Student: The target is a GIY-YIG domain-containing protein from Bacteria candidate phyla.

Target sequence: MYYVYILFSKKDGNLYIGYTNDLKRRLREHKSGQSIATRNRLPLLLIHYESYLKWSDAKRREKFLKGGKGRAEFKIQLQDILRELGYKHL

Starting binder: MKIKTKVEDANGYRAVMHELEDGSTAEFVFDIKTNELVDGENAVSIDAEEFSFLEERAFEIVASQ

In silico complex, binder last:
């Protein structure tokens, strides 16, 4: 299984989109400060994940979510949690 | 585009992180034994075209290791 996920940083109010082959390991790494990209943006909240059997499908999904249509899609899909968290780019 | 790149190895993985001038980041993590990409992540402000460029850059860096 391969995963696409969205994190919200309570420190900077930004979203981070990623993919991984092991979601539990990757989340543990983020929370423990092992990720260069996110160690200074803790605490991080997982607000969404999706699973795929193929790595290429997960990677394609993650790239889609970074585009204009993908951003519009997840803002609607996740509107309640994003509003609760105060995400600025709704 | 000015990019700062950091590479860290830990627990059998190699992480390549790019930081852009606006402070946004993209990270790519490779299994050291296989050089396969196992994780990718970026701030949503980085668009798909920039992400693809940064991904290619990360593969080049790992290949030169």
């Amino acid at each position: 299984m391969y995963y696409v996920y969205i994190l919200f940083s309570k420190k900077d109010g930004n979203l981070y989109i990623g993919y991984t082959n092991d979601l539990k390991r990757r989340l543990r790494e983020h929370k423990s400060g092992q990720s260069i990209a996110t160690r200074n943006r803790l605490p991080l909240l997982l607000i969404h994940y999706e699973s795929y059997l193929k790595w290429s499908d997960a990677k394609r999904r993650e790239k889609f979510l970074k585009g204009g249509k993908g951003r519009a899609e997840f803002k609607i899909q996740l509107q309640d949690i994003l509003r609760e968290l105060g995400y600025k780019h709704l | 585009m000015k990019i700062k790149t950091k590479v860290e190895d830990a627990n059998g993985y190699r992480a390549v992180m790019h930081e852009l001038e606006d402070g946004s980041t993209a990270e790519f993590v490779f299994d050291i034994k296989t050089n396969e990409l196992v994780d990718g992540e970026n701030a949503v402000s980085i668009d798909a075209e920039e992400f693809s460029f940064l991904e290619e850059r990360a593969f080049e860096i790992v290949a030169s290791q």

Tutor: All structures and changes in binding described here are predicted, not measured.

Student: The first candidate is E8Y/D47Y. What does it do?

Tutor: Binder E8, in strand 1, lies against target I36 and salt-bridges R39, while loop residue D47 grazes target K66 and R71. The pair is computed to be favorable and becomes the reference, the design on which further changes are built and judged. Y8 trades the salt bridge for a hydrogen bond to I36's backbone, and Y47 rests on R71. Either could help.

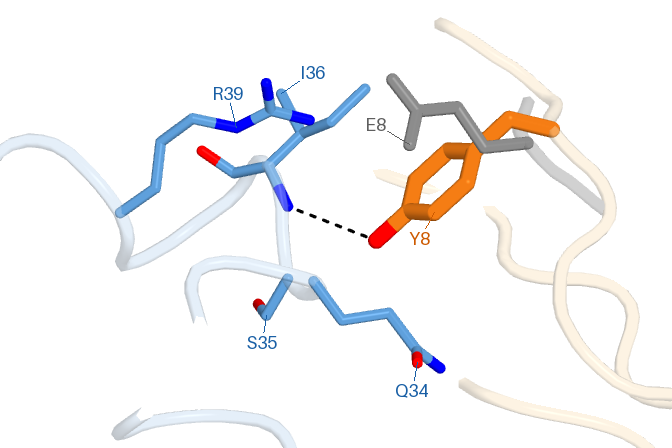
E8Y near target I36 and R39, with the old side chain gray, the new one orange and target residues blue. In every panel, a dashed line is a polar contact in that particular model; the description keeps to bonds found in a majority of the models.

Student: What about Y8E/E50L?

Tutor: Y8 bonds to target I36, while E50, in the binder's helix, has no lasting target contact. This is computed to be strongly unfavorable. No reliable pose emerges, so contacts cannot explain it.

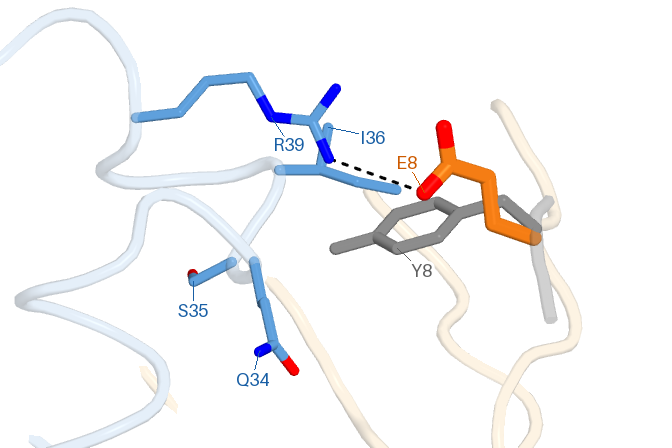
Y8E beside target I36 and R39.

Student: And G23W/V29Y, in strand 3?

Tutor: G23's backbone hydrogen-bonds to target R41, and V29 skims target R26. The result is computed to be very unfavorable. The binder's placement becomes uncertain, perhaps because one or both rings lack room.

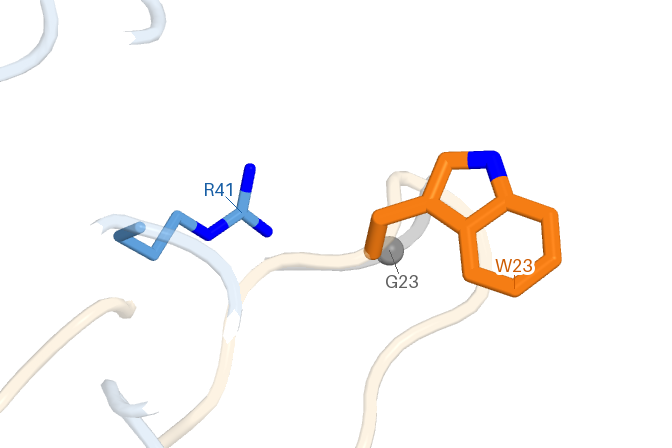
G23W near target R41, overlaid on the reference pose.

Student: How does N11H/D39Y fare?

Tutor: Loop residue N11 hydrogen-bonds to target Q34. D39, in strand 4, bonds to target T20 and salt-bridges R25 and R26. Replacing both is computed to be highly unfavorable. There is no dependable pose, though removing an acid beside two arginines is a plausible cost.

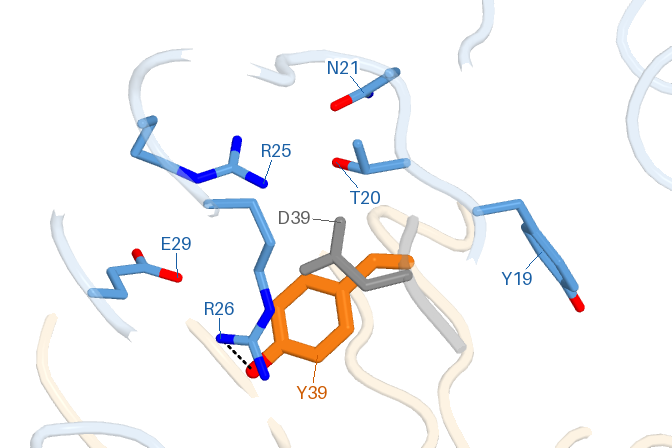
D39Y among target T20, R25 and R26.

Student: What happens with N42S/S52D?

Tutor: N42, in strand 4, pairs backbones with target I17 and hydrogen-bonds to K66. Helix residue S52 brushes target K63. Computed to be strongly favorable, this candidate becomes the reference. S42 keeps those bonds with a smaller side chain, and D52 salt-bridges K63. The new charge pair may explain the gain, but neither change is tested alone.

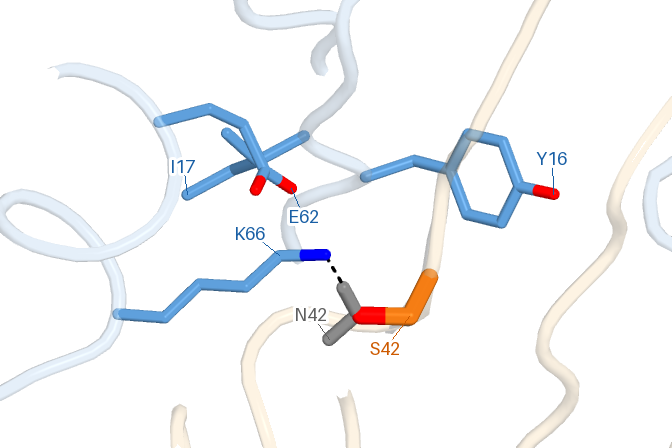
N42S beside target I17 and K66.

Student: And T25W/E55F?

Tutor: T25, in strand 3, bonds to target A37's backbone. Helix residue E55 bonds to target Y19 and salt-bridges K59. The combination is computed to be sharply unfavorable. Without a trustworthy pose, crowding by tryptophan is only a guess.

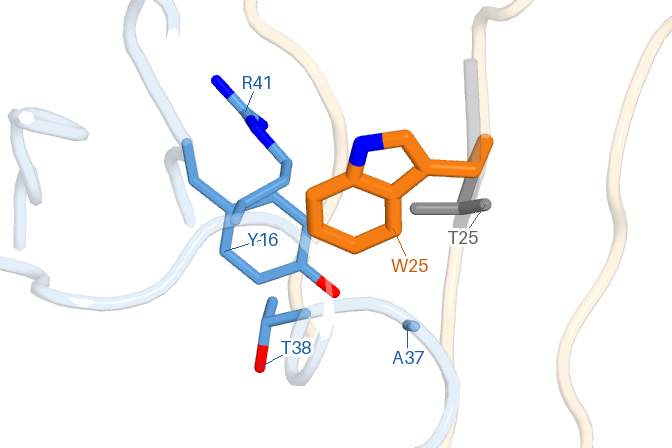
T25W near target Y16, A37 and R41, overlaid on the reference pose.

Student: What of Y8E/Y47D, which restores two starting residues?

Tutor: Y8 touches target I36, and Y47 target R71. The reversal is computed to be favorable and becomes the reference. E8 regains its salt bridge to target R39, while D47 makes only glancing contact. The tyrosines' value may depend on positions 42 and 52, but the contacts do not show why.

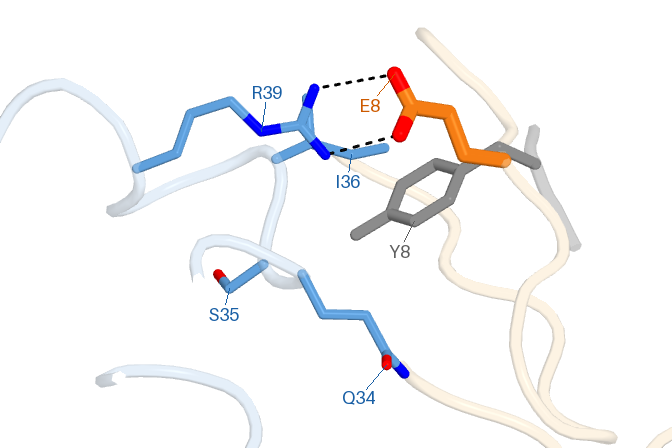
Y8E next to target I36 and R39.

Student: How about M17Y/G40V?

Tutor: M17, in strand 2, rests on target I36 and A37. G40, in strand 4, pairs backbones with target Y19. These changes are computed to be strongly unfavorable. Those contacts persist, and V40 presses against target Y19 and E62, but binder contacts with target Q34 disappear. Added bulk may shift the binder.

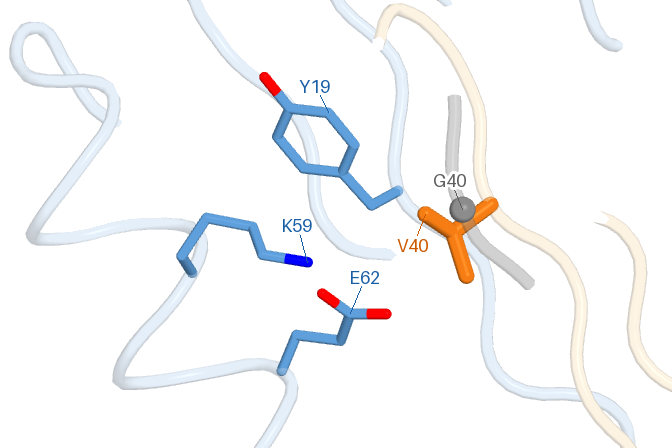
G40V beside target Y19, K59 and E62.

Student: And E27W/A43W?

Tutor: E27, in strand 3, salt-bridges target R26 and hydrogen-bonds to S35 and the backbones of I36 and A37. A43, in strand 4, touches target Y16. The pair is computed to be very unfavorable. W27 lies against target A37 and R41, and W43 reaches target N14, probably poor compensation for glutamate's polar network.

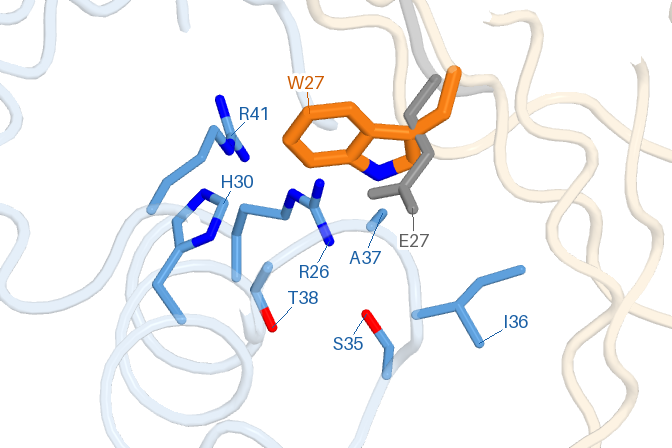
E27W among target R26, S35, A37 and R41.

Student: What does S42D/A43L do?

Tutor: S42 bonds to target I17 and K66, and A43 sits on target Y16. This is computed to be highly unfavorable. D42 salt-bridges K66 but approaches target E62, while L43 adds contact with target N14. Repulsion between the acids or leucine's bulk could be responsible.

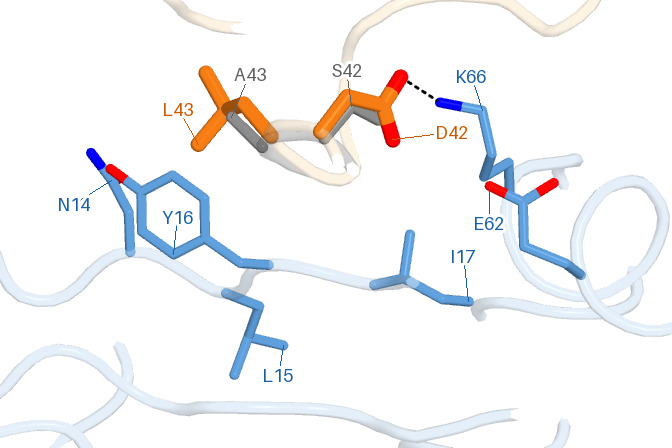
S42D/A43L near target N14, Y16, E62 and K66.

Student: And N11G/G40S?

Tutor: N11 bonds to target Q34, and G40 to target Y19's backbone. The candidate is computed to be unfavorable. S40 adds hydrogen bonds to target K59 and E62, but G11 loses Q34, and packing elsewhere is lost too. Those losses may outweigh the new bonds.

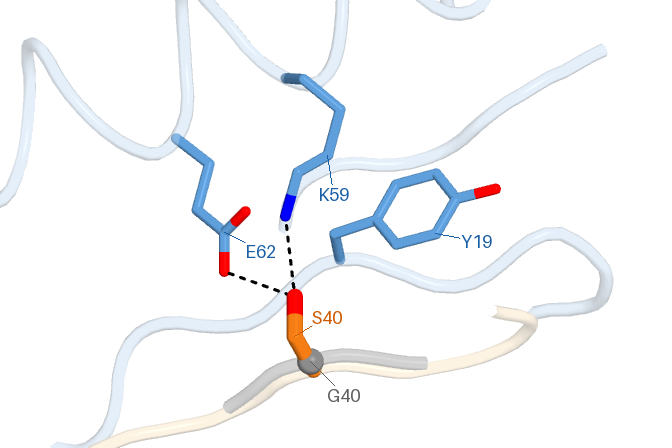
G40S beside target Y19, K59 and E62.

Student: What about F51L/D52M, in the helix?

Tutor: F51 nestles against target Y19, E62 and K66, and D52 pairs with target K63. Changing both is computed to be strongly unfavorable. L51 retains only K66, and uncharged M52 scarcely reaches K63. Both the lost ring and the lost charge could matter.

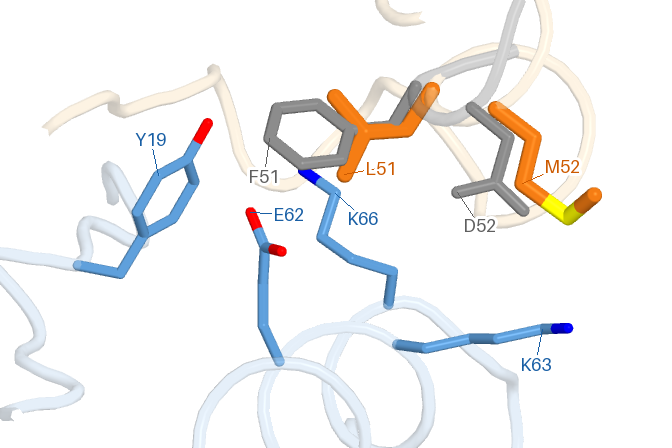
F51L/D52M facing target Y19, E62, K63 and K66.

Student: How does L37V/I46Q fare?

Tutor: Both sit in loops, L37 against target Y19 and W55, and I46 just brushing target K66. The outcome is computed to be very unfavorable. V37 keeps only W55, and Q46 has no stable contact. Valine may be too short to cover both rings.

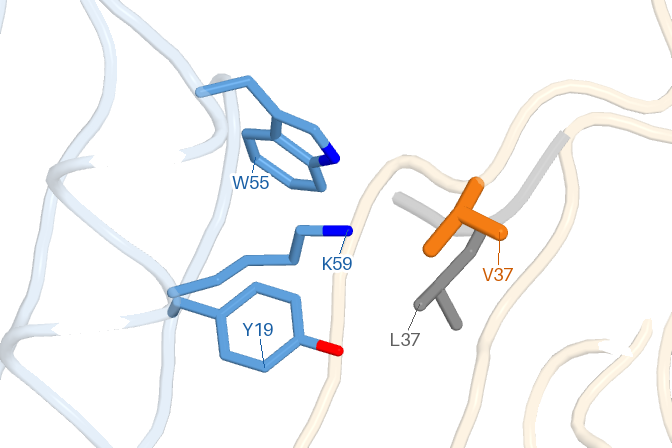
L37V near target Y19 and W55.

Student: And G40S/F51Y?

Tutor: G40 pairs with target Y19, which F51 also touches, along with target E62 and K66. This pair is computed to be unfavorable. Both new hydroxyls bond to E62, and S40 also to target K59, but Y51 leaves Y19. The polar bonds may not repay the disturbed packing.

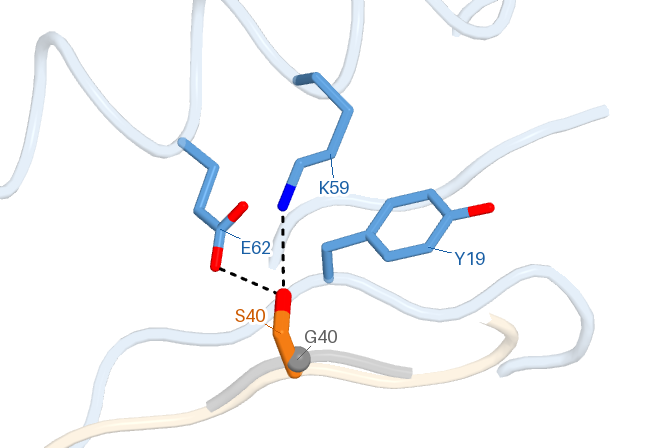
G40S with target Y19, K59 and E62.

Student: What happens with T25R/E27D?

Tutor: T25 now only skims target Y16, A37 and R41, while E27 holds target R26 and the S35 to A37 loop. The changes are computed to be sharply unfavorable. Binder R25 sits near the like-charged target R41, and D27 salt-bridges that arginine in place of its former polar bonds. Aspartate seems to lack the necessary reach, and repulsion may add to the cost.

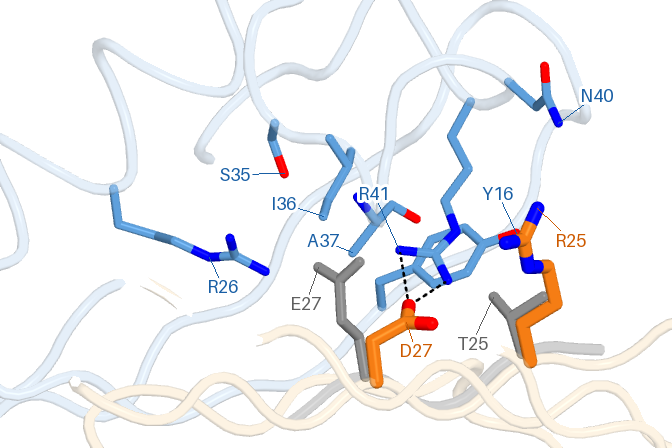
T25R/E27D among target R26, S35, A37 and R41.

Student: And V44M/E55Y?

Tutor: Loop residue V44 pairs backbones with target L15 and touches I17, R71 and F74. E55 engages target Y19 and K59. The effect is computed to be about neutral, so the reference stays. M44 preserves most of valine's contacts, while Y55 has no steady partner. Either E55's bonds matter little or gains elsewhere offset them.

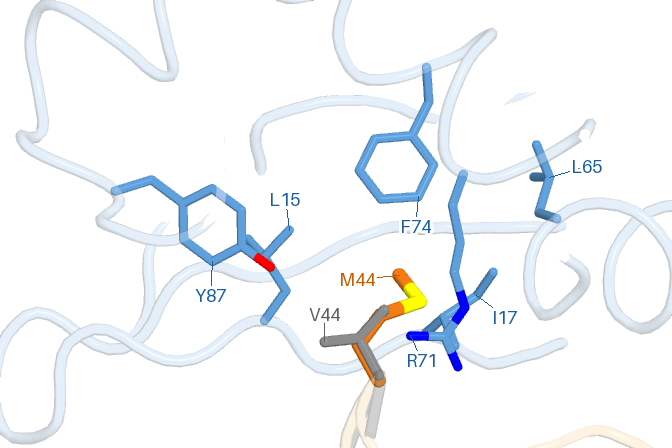
V44M against target L15, I17 and F74.

Student: What of S42K/I46W?

Tutor: S42 bonds to target I17 and K66, and I46 grazes K66. This is computed to be highly unfavorable. The binder cannot be placed with confidence, so repulsion between the lysines and crowding by tryptophan remain conjectures.

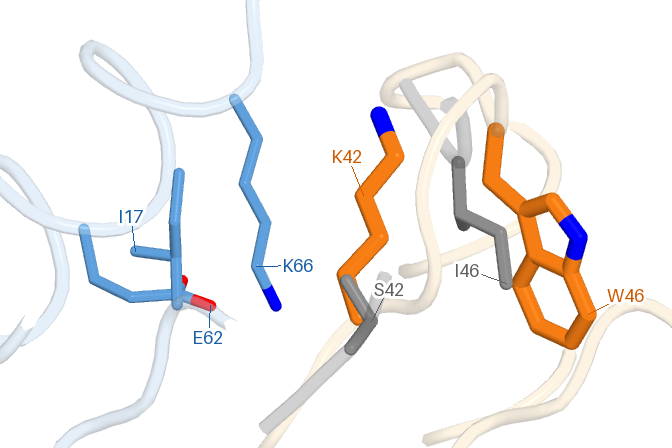
S42K/I46W near target I17, E62 and K66.

Student: How about G40S/S42A?

Tutor: G40 and S42 pair backbones with target Y19 and I17, and S42 also bonds to target K66. Together the changes are computed to be unfavorable. The pairing survives and S40 again bonds to target K59 and E62, but A42 loses K66. That loss could matter, though every candidate replacing G40 falls behind, suggesting glycine fits best.

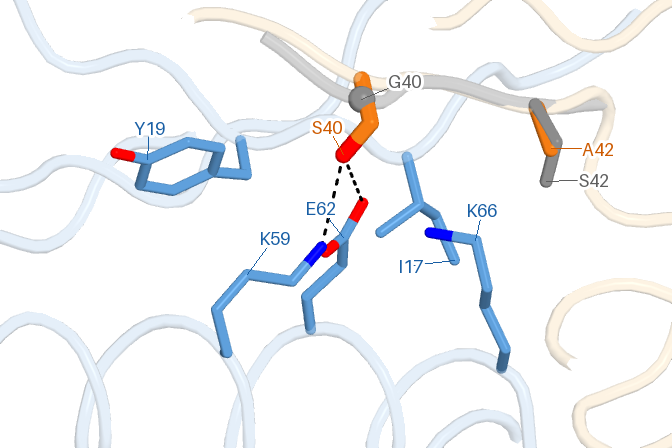
G40S/S42A beside target I17, Y19, E62 and K66.

Student: Which design is best overall?

Tutor: It is the starting binder plus N42S/S52D, computed to be strongly favorable against the start, with a confidently predicted interface.

Final sequence: MKIKTKVEDANGYRAVMHELEDGSTAEFVFDIKTNELVDGESAVSIDAEEFDFLEERAFEIVASQ

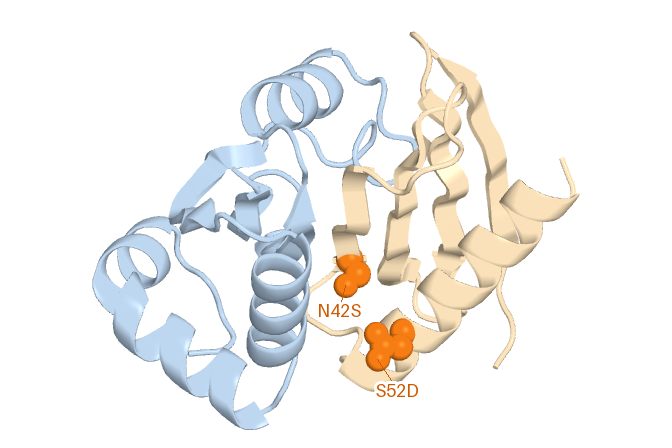
The final complex, with the target pale blue, the binder pale orange and the N42S/S52D side chains as orange spheres.

Student: What does this target want from a binder?

Tutor: The predictions favor a strand running along the target's own, with binder positions 38, 40, 42 and 44 pairing backbones with target N21, Y19, I17 and L15. They prefer small residues there, namely G40, S42 and A43.

Around that strand, they favor acids facing the target's basic residues: binder E27 and E41 at target R26, D39 at target R25, and D52 at target K63. Glutamate at 27 also reaches the target's S35 to A37 loop. Hydrophobic packing comes from binder L37 and F51 around target Y19, and from binder V44, where methionine appears tolerated, against target L15, I17 and F74.

They disfavor candidates with large rings in strand 3, bulk at 40 or 43, charge at 42, or shorter side chains at 27, 37 and 51. Extra hydrogen bonds do not guarantee a gain. Because the changes come in pairs, each preference for a single position remains an inference.